Designing a minibinder against a secreted protein

Target sequence: MTSAAERPLLFLDVDGPLIPFGTSPDHPQAAATGAPTPADQGNPLLERLDPGIGPRLLALGCDLVWATTWMEKANEVVAPRIGLPNLPVADWPDTAADAGPDPRGLHWKTRRLVEWAAGRPFIWVDDEISSMDRLWVAAQHPGPSLLHRVEPARGLTDADLSAITDWLDLVTPR

Starting binder: MTREEKEEKYLSFGSEAKFRFYFLGEIPPPPTLKEFLEMFLDISKEILENPKVLEEKRKAIEKGVKEVEEYLKKQ

The two are predicted to dock like this:
């Protein structure tokens, strides 16, 4: 019963999961058509947001947290476009995200997310998750975790949400 | 748009690596086996410095480190 009061966290990235990137047979390269304009009004990538995804994320029953280089701008710009309320924002002690992790190394978010979770069950939704991230989290985080990689060209899909729901059914009491 | 113009206009949306990968088509090569194993050793040794790591996890990681070190010595 005590674990029912500790809702899982869900750390949510923007670029990839919510704003798909790249080229696939289903999503031709959008960068060729999206010339930049003023950041708030002319960001062509914002048109890729799915306005219905926010309610589906809320329905998972997790405490949603922004885990993104957008930082507080995720609340200002992204959340209202997809039907999310303001969320807590995971802060980064250094802004050393310029290079980002490659698939061979530990993601720059990983140590901080484990600290932020502080033993709570958590899900991490991101397009850049490697086997080294999985090793680190499995060893360093005492509670359950799901490191859910999303294909960046597609973003979050029904299959992703179903997999997350299945995991939640295993680790949380109804 | 030229490559340089795309780099300048899209860097603000994410990391430079992510921009290069998805908008410029610059796919980083996968690590070689040696590179991967060295990354494993680096991360594992950092994990083992934490005294709070559960004993079962510690033993498994130590076994893996020993096996990888032996493999690399034979190369």
């Amino acid at each position: 019963m005590t674990s029912a009061a500790e809702r899982p966290l869900l750390f949510l990235d923007v670029d990839g999961p919510l704003i798909p990137f790249g080229t696939s047979p289903d999503h031709p390269q959008a960068a060729a058509t999206g010339a930049p304009t003023p950041a708030d009004q002319g960001n062509p990538l914002l048109e890729r947001l799915d306005p219905g995804i926010g309610p589906r994320l809320l329905a998972l029953g997790c405490d949603l947290v922004w885990a993104t280089t957008w930082m507080e701008k995720a609340n200002e710009v992204v959340a209202p476009r997809i039907g999310l309320p303001n969320l807590p924002v995971a802060d980064w002690p250094d802004t050393a995200a310029d290079a980002g992790p490659d698939p061979r190394g530990l993601h720059w978010k990983t140590r901080r997310l484990v600290e932020w979770a502080a033993g709570r069950p958590f899900i991490w939704v991101d397009d850049e998750i490697s086997s080294m991230d999985r090793l680190w989290v499995a060893a360093q985080h005492p509670g359950p975790s799901l490191l859910h990689r999303v294909e960046p060209a597609r973003g979050l899909t029904d299959a992703d949400l179903s997999a997350i729901t299945d995991w939640l059914d295993l680790v949380t009491p109804r | 748009m030229t490559r340089e113009e795309k780099e300048e206009k899209y860097l603000s949306f994410g990391s430079e690596a992510k921009f290069r990968f998805y908008f410029l088509g610059e796919i980083p090569p996968p690590p070689t086996l040696k590179e991967f194993l060295e990354m494993f050793l680096d991360i594992s040794k950092e994990i083992l410095e934490n005294p709070k790591v559960l004993e079962e996890k510690r033993k498994a990681i130590e076994k893996g480190v020993k096996e990888v070190e032996e493999y690399l010595k034979k190369q």

The structures and changes in binding described here all came from computation, not from experiment.

1. The first mutant combined K18M, F21R and M39I. Binder Lys18 formed salt bridges with target Asp13 and Asp127, Phe21 had no steady partner, and Met39 lay against target Arg104 and Met132. The set was predicted to be very unfavorable for binding. No reliable complex emerged, so the starting binder remained the parent sequence. Methionine cannot form lysine's salt bridges, but no single substitution could be blamed.

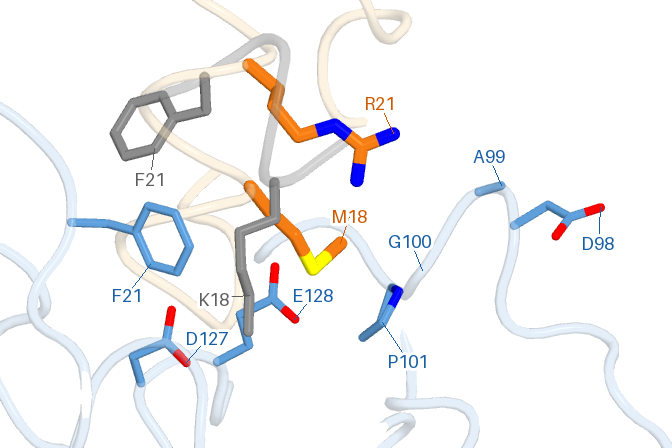
K18M and F21R overlaid on the earlier pose near target Phe21, Asp127 and Glu128, with old side chains gray, new ones orange and target residues blue. The close-ups each come from a single predicted structure, whose polar contacts are dashed; only those that persist from model to model count as bonds in the text.

2. Next, F21R and M39I were joined by F13K, at a helix 1 phenylalanine that touched target Leu45. Under this mutant, the predicted interaction was favored, and it became the parent sequence. The binder shifted: Arg21 formed a salt bridge with target Glu128, Lys13 grazed target Ala97 and Asp98, and Ile39 kept methionine's partners. Adding positive charge near acidic target residues probably helped.

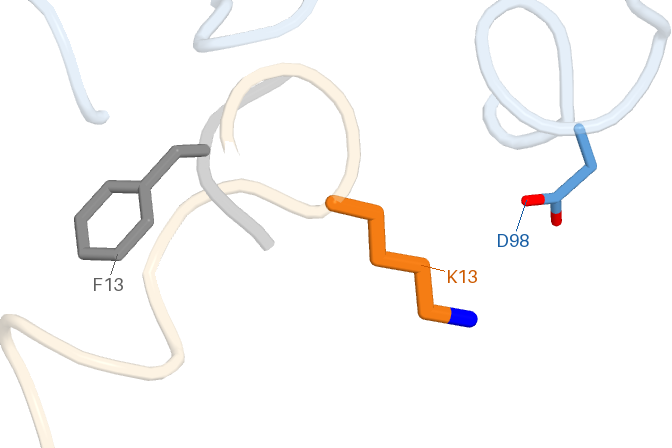
F13K beside target Asp98, with the old binder overlaid on the new pose.

3. E8D, F19L and D42P changed binder Glu8, which had no regular contact, Phe19, which rested on target Pro36, and Asp42, which touched target Arg104. In this binder, they sharply reduced predicted binding and were dropped. The model found no dependable placement. Proline lacks the backbone hydrogen a helix needs, so it may have disrupted helix 2.

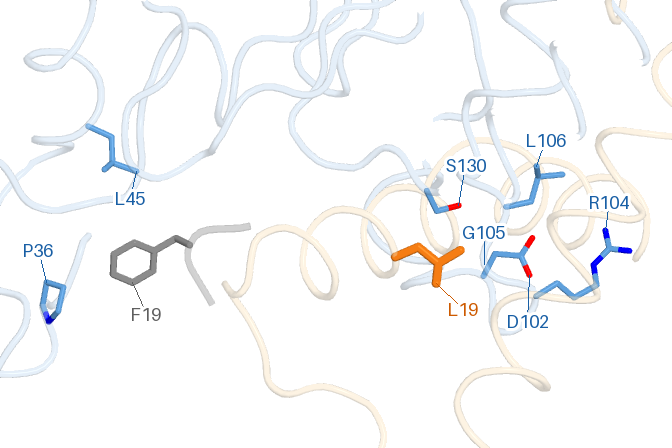
F19L overlaid on the earlier pose, with target Pro36, Leu45 and Arg104.

4. S15K, F23L and I39L came next. Binder Ser15 hydrogen-bonded to target Asp15 and Trp70, Phe23 met target Phe21, and Ile39 touched target Arg104 and Met132. The trio was computed to be highly unfavorable for binding and was set aside. With the complex unresolved, one guess was that lysine was too long for serine's place.

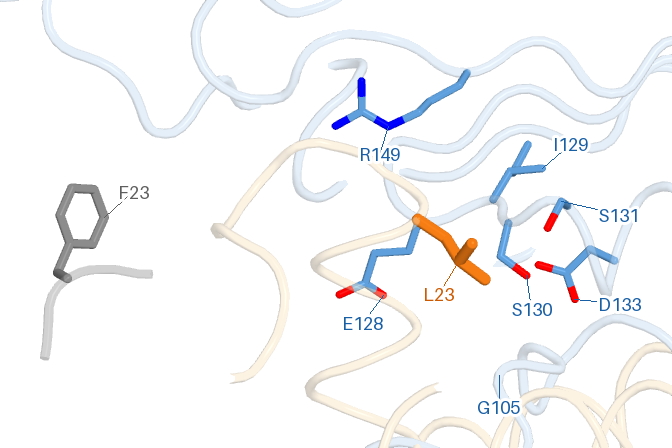
F23L overlaid on the earlier pose, with target Glu128, Ser130 and Arg149.

5. This mutant carried S12A, A17S and D42Y. Binder Ser12 brushed target Thr69 and Trp70, Ala17 had no consistent partner, and Asp42 sat by target Arg104. The modelled interaction was strongly disfavored, so the parent sequence stayed. No trustworthy structure resulted. Like proline before it, tyrosine removed a negative charge beside an arginine, a possible shared cost.

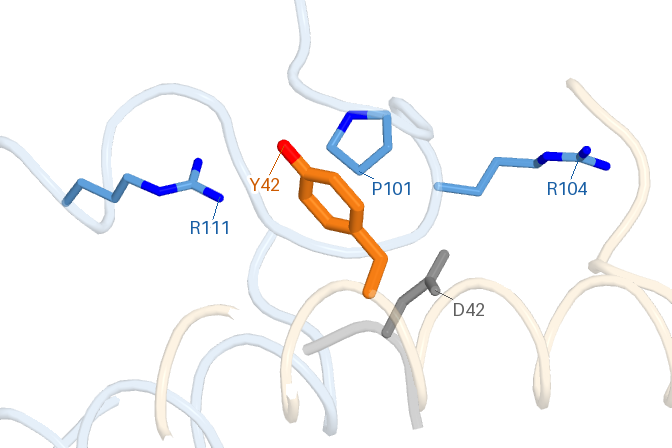
D42Y with target Pro101, Arg104 and Arg111.

6. K18M returned, paired with F19Y. Binder Lys18 still formed salt bridges with target Asp13 and Asp127, and Phe19 lay on target Pro36. Together they boosted predicted binding and were carried forward. In a shifted pose, Met18 touched target Asp15, Phe21 and Asp127, while Tyr19 added a hydrogen bond to the backbone of target Pro36, plausibly through its hydroxyl. The lysine's salt bridges appeared dispensable here, so K18M's effect may have depended on the substitutions around it.

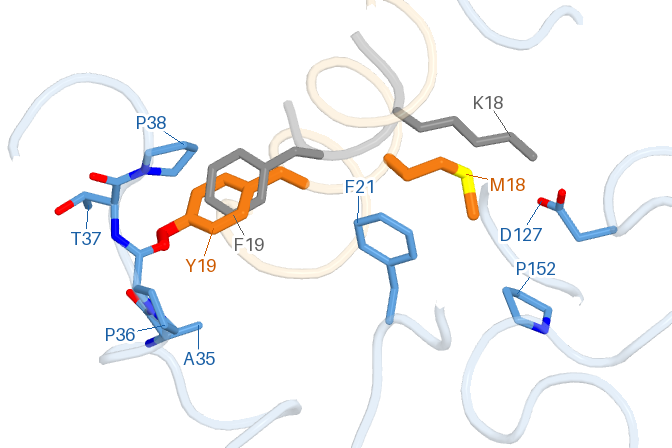
K18M and F19Y with target Phe21, Pro36 and Asp127.

7. M18I and I39T altered binder Met18, beside target Asp15, Phe21 and Asp127, and Ile39, beside target Arg104 and Met132. The pair was expected to be very unfavorable for binding and was discarded. The binder could not be placed with confidence. Isoleucine may have lacked methionine's reach and flexibility, and threonine offered less nonpolar surface to target Met132.

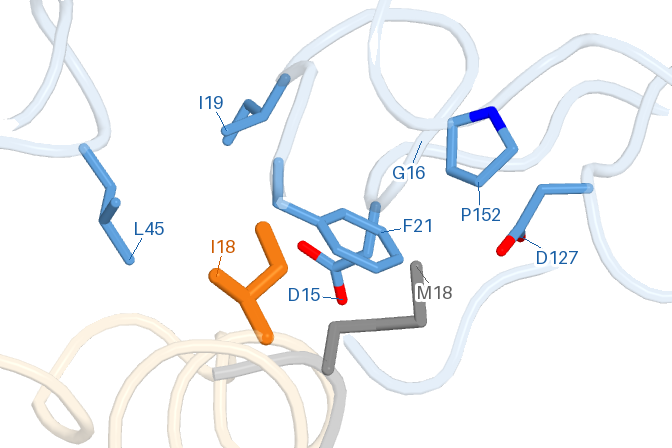
M18I with target Asp15, Phe21 and Asp127.

8. E35Q, V53I and E69K changed residues with little direct contact. Binder Glu35 just reached target Arg104, Val53 in a loop skimmed target Ala139 and Gln140, and Glu69 in helix 3 had no steady partner. Under this mutant, the predicted interaction was strongly favored, making it the new parent sequence. Ile53 settled against target Ala139, while Gln35 and Lys69 made no lasting contacts. The pose moved, costing binder Ser12 and Gly14 their hydrogen bonds to target Thr69, but binder Lys6 gained a salt bridge to target Asp91 and a hydrogen bond to the Trp92 backbone. Shedding negative charge may have suited this acidic target, though contacts at the substituted positions hardly explained so large a gain.

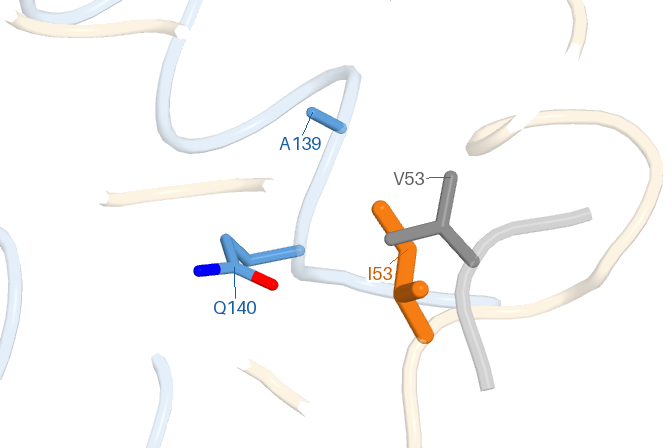
V53I with target Ala139 and Gln140.

9. R3Y, Y10V and E46Q followed. Binder Arg3 had no regular partner. Tyr10 nestled among target Thr69, Met71, Trp92, Ala96, Ala97 and Trp108, hydrogen-bonding to the backbone of Pro93 and Ala97. Binder Glu46 formed salt bridges with target Arg104 and Arg111. The substitutions greatly reduced predicted binding and were not kept. No convincing complex formed, perhaps because valine could not fill tyrosine's pocket and glutamine lacked the charge to pair with arginine.

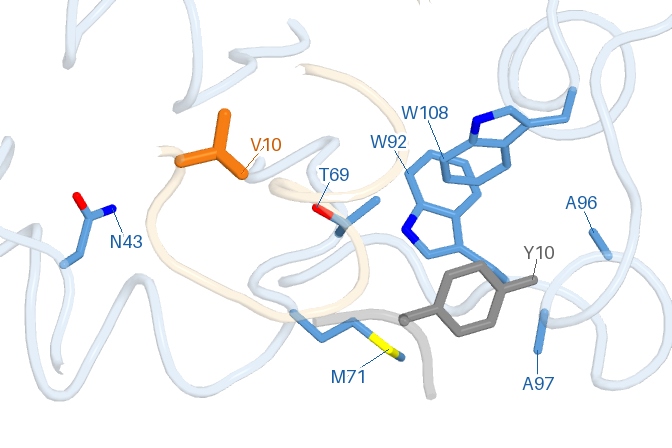
Y10V overlaid on the earlier pose, with target Met71, Trp92 and Trp108.

10. The next mutant held L11Y, I47L and K57A. Binder Leu11 touched target Trp70 and Lys73, with a backbone hydrogen bond to Thr69. Binder Ile47 covered target Leu135, Trp136, Ala139 and Gln140, and Lys57 hydrogen-bonded to the backbone of target Ala138 and His141. The set was predicted to be very unfavorable for binding and was rejected. Tyr11 preserved leucine's contacts, but Leu47 retained only target Ala139, and Ala57 lost its hold. The cost therefore probably lay in isoleucine's lost fit and lysine's missing amino group.

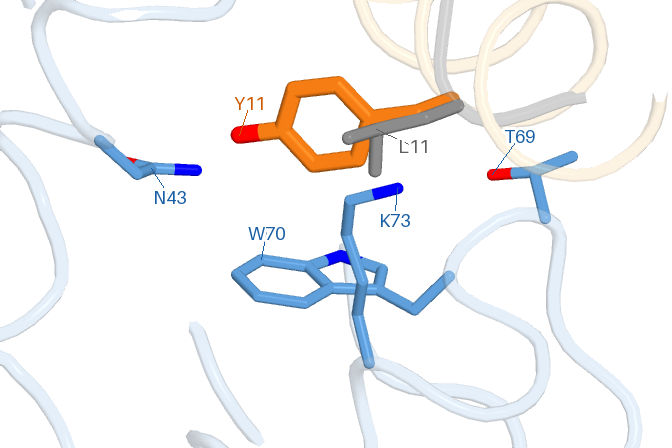
L11Y with target Thr69, Trp70 and Lys73.

11. L11I, R21L and F23L were tried together. Binder Leu11 lay by target Thr69, Trp70 and Lys73, Arg21 formed salt bridges with target Asp127 and Glu128, and Phe23 now rested on target Pro36. The computed interaction was heavily disfavored, leaving the parent sequence unchanged. The binder moved, none of the new side chains held a contact, and binder Lys6 lost its links to target Asp91 and Trp92. Losing arginine's charge may have helped unseat helix 1.

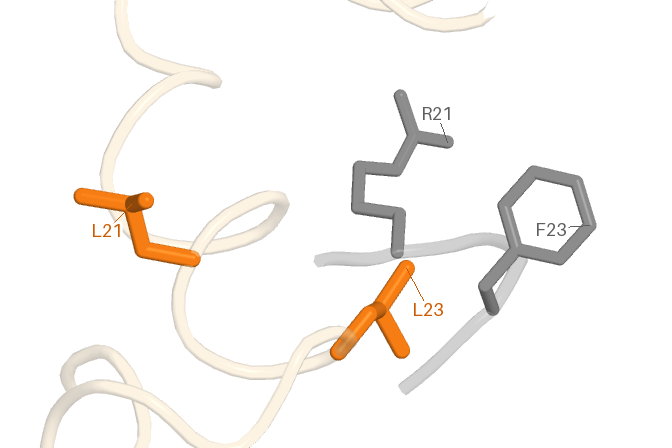
R21L and F23L with the old binder overlaid on the new pose, where no target residue was near enough to draw.

12. E7L, R21D and I43L replaced binder Glu7, against target Met71, Arg21, paired with target Asp127 and Glu128, and Ile43, among target Arg104, Leu106, Met132 and Leu135. In this binder, they reduced modelled binding severely and were dropped. The binding arrangement was uncertain, but an aspartate facing acidic target residues would likely have been repelled.

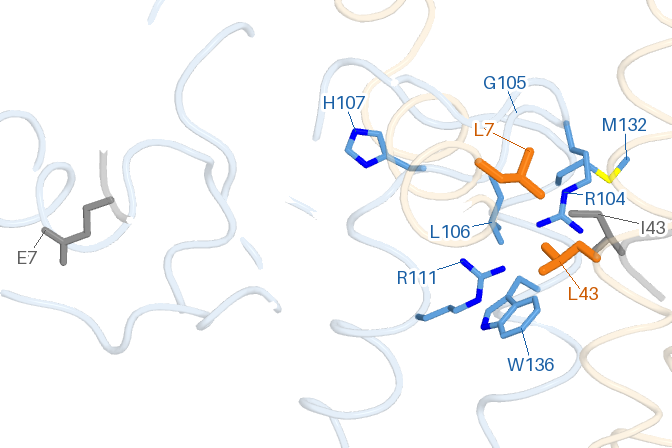
I43L and E7L overlaid on the earlier pose, with target Arg104, Leu106 and Met132.

13. Y10L, G14N and R21E all fell in helix 1. Binder Tyr10 filled the pocket by target Trp92 and Trp108, Gly14 lightly touched target Asp15 and Thr69, and Arg21 paired with target Asp127 and Glu128. The combination was predicted to be highly unfavorable for binding and was not retained. In the altered pose, Leu10 and Asn14 had no stable partners, and Glu21 only grazed target Ser131. Losing the aromatic ring and reversing the charge were both plausible causes.

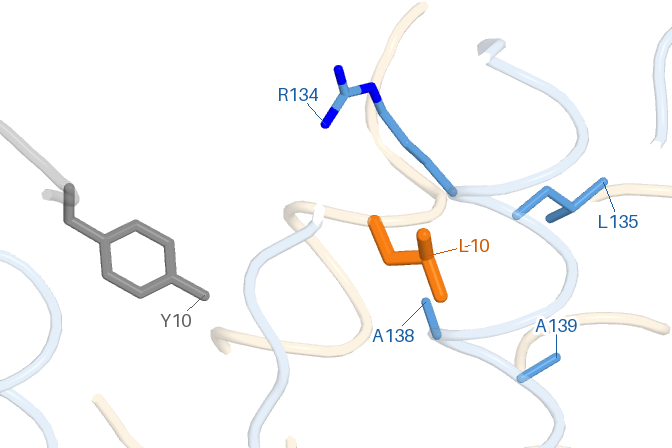
Y10L with the old binder overlaid on the new pose, near target Arg134, Leu135 and Ala138.

14. F23W and D42V changed binder Phe23, on target Pro36, and Asp42, which now formed a salt bridge with target Arg104. Under this mutant, the predicted interaction was strongly disfavored, and the parent sequence stood. Both new residues touched the same partners, but the salt bridge vanished. Elsewhere, binder Leu54 and Ile61 lost contact with target Pro142 and Ala139, respectively. The missing charge was a likely contributor, consistent with the other mutants at position 42.

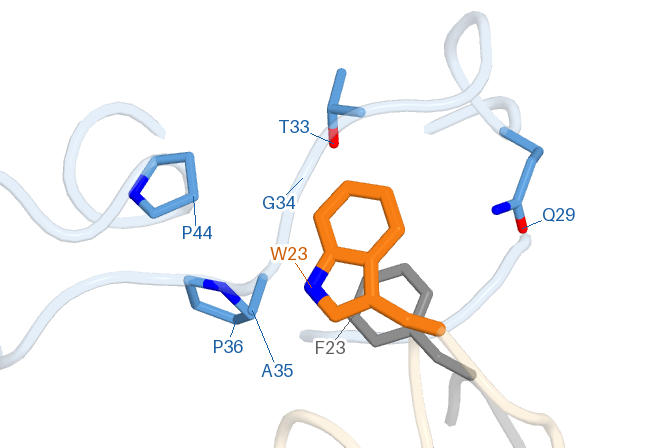
F23W with target Gln29, Ala35 and Pro36.

15. F36R and I47H both lay in helix 2, where binder Phe36 touched target Ser131 and Met132, and Ile47 covered the patch around target Leu135 and Trp136. They cut predicted binding steeply and were discarded. No credible complex was found. Polar side chains were probably a poor match for this largely nonpolar face of a target helix.

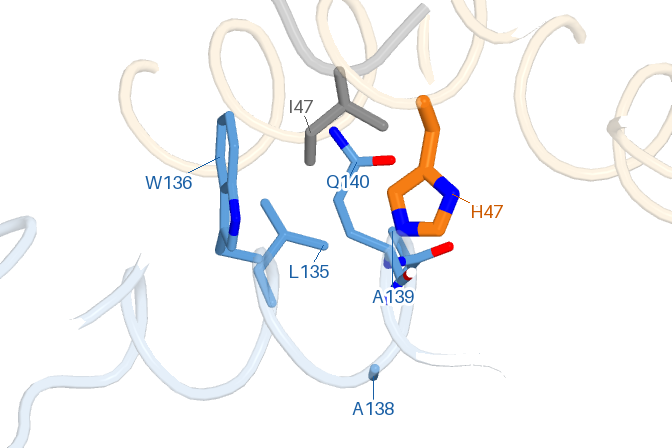
I47H overlaid on the earlier pose, with target Leu135, Trp136 and Ala139.

16. K9H, I39Y and E46W came next. Binder Lys9 formed a salt bridge with target Asp98, Ile39 touched target Arg104 and Met132, and Glu46 paired with target Arg104 and Arg111. The set was computed to be very unfavorable for binding and was set aside. The model gave no reliable placement, possibly because charge pairs were removed from both helices while bulky rings crowded helix 2.

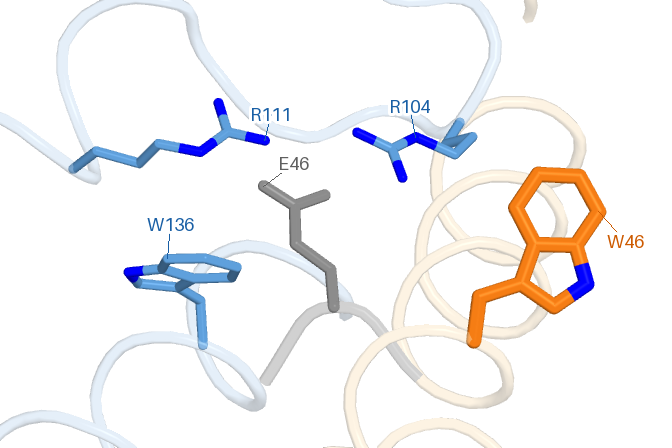
E46W overlaid on the earlier pose, with target Arg104, Arg111 and Trp136.

17. M1H, Y10I and I47M replaced binder Met1, beside target Asp94, Tyr10, in the pocket by target Trp92, and Ile47, against target Leu135 and Trp136. The predicted interaction was strongly disfavored, and the mutant was not kept. Its complex was unresolved. Like valine and leucine, isoleucine lacked tyrosine's ring and hydroxyl, while methionine may have fitted position 47 poorly.

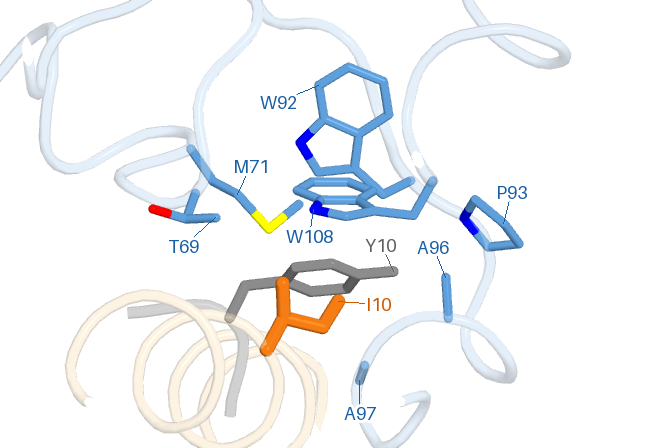
Y10I overlaid on the earlier pose, with target Met71, Trp92 and Trp108.

The best design was mutant 8, carrying F13K, K18M, F19Y, F21R, E35Q, M39I, V53I and E69K. It had a confidently modelled interface and was predicted to bind far better than the starting binder.

Final binder: MTREEKEEKYLSKGSEAMYRRYFLGEIPPPPTLKQFLEIFLDISKEILENPKILEEKRKAIEKGVKEVKEYLKKQ

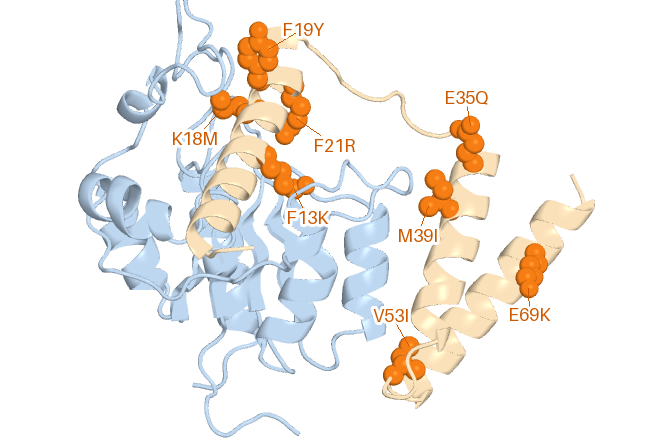
The final complex, with the target pale blue, the binder pale orange and side chains that differ from the start as orange spheres.

Because substitutions always came in groups, the preferences at individual positions are inferences. On binder helix 1, the predictions favored tyrosine at position 10, filling the pocket by target Trp92 and Trp108 and hydrogen-bonding to the target backbone. They also favored positive charges facing acidic patches: Lys6 by target Asp91 and Asp94, Lys9 by target Asp98, and Arg21 by target Asp127 and Glu128. A flexible methionine at position 18 suited target Phe21 and Leu45.

On binder helix 2, the predictions favored nonpolar Phe36, Ile39, Ile43 and Ile47 along the surface formed by target Met132, Leu135 and Trp136, with acidic Asp42 and Glu46 facing target Arg104 and, for Glu46, Arg111. Further along, binder Ile53 and Lys57 held the region around target Ala139, through nonpolar contact and hydrogen bonds to the target backbone.

The predictions argued against aliphatic residues at binder position 10, neutral or acidic replacements for Arg21, removing the charge at 42 or 46, and proline or polar substitutions in the contact face of helix 2. Even similar nonpolar replacements for Ile43 and Ile47 appeared only in mutants with much weaker predicted binding, so shape may matter there as much as hydrophobicity.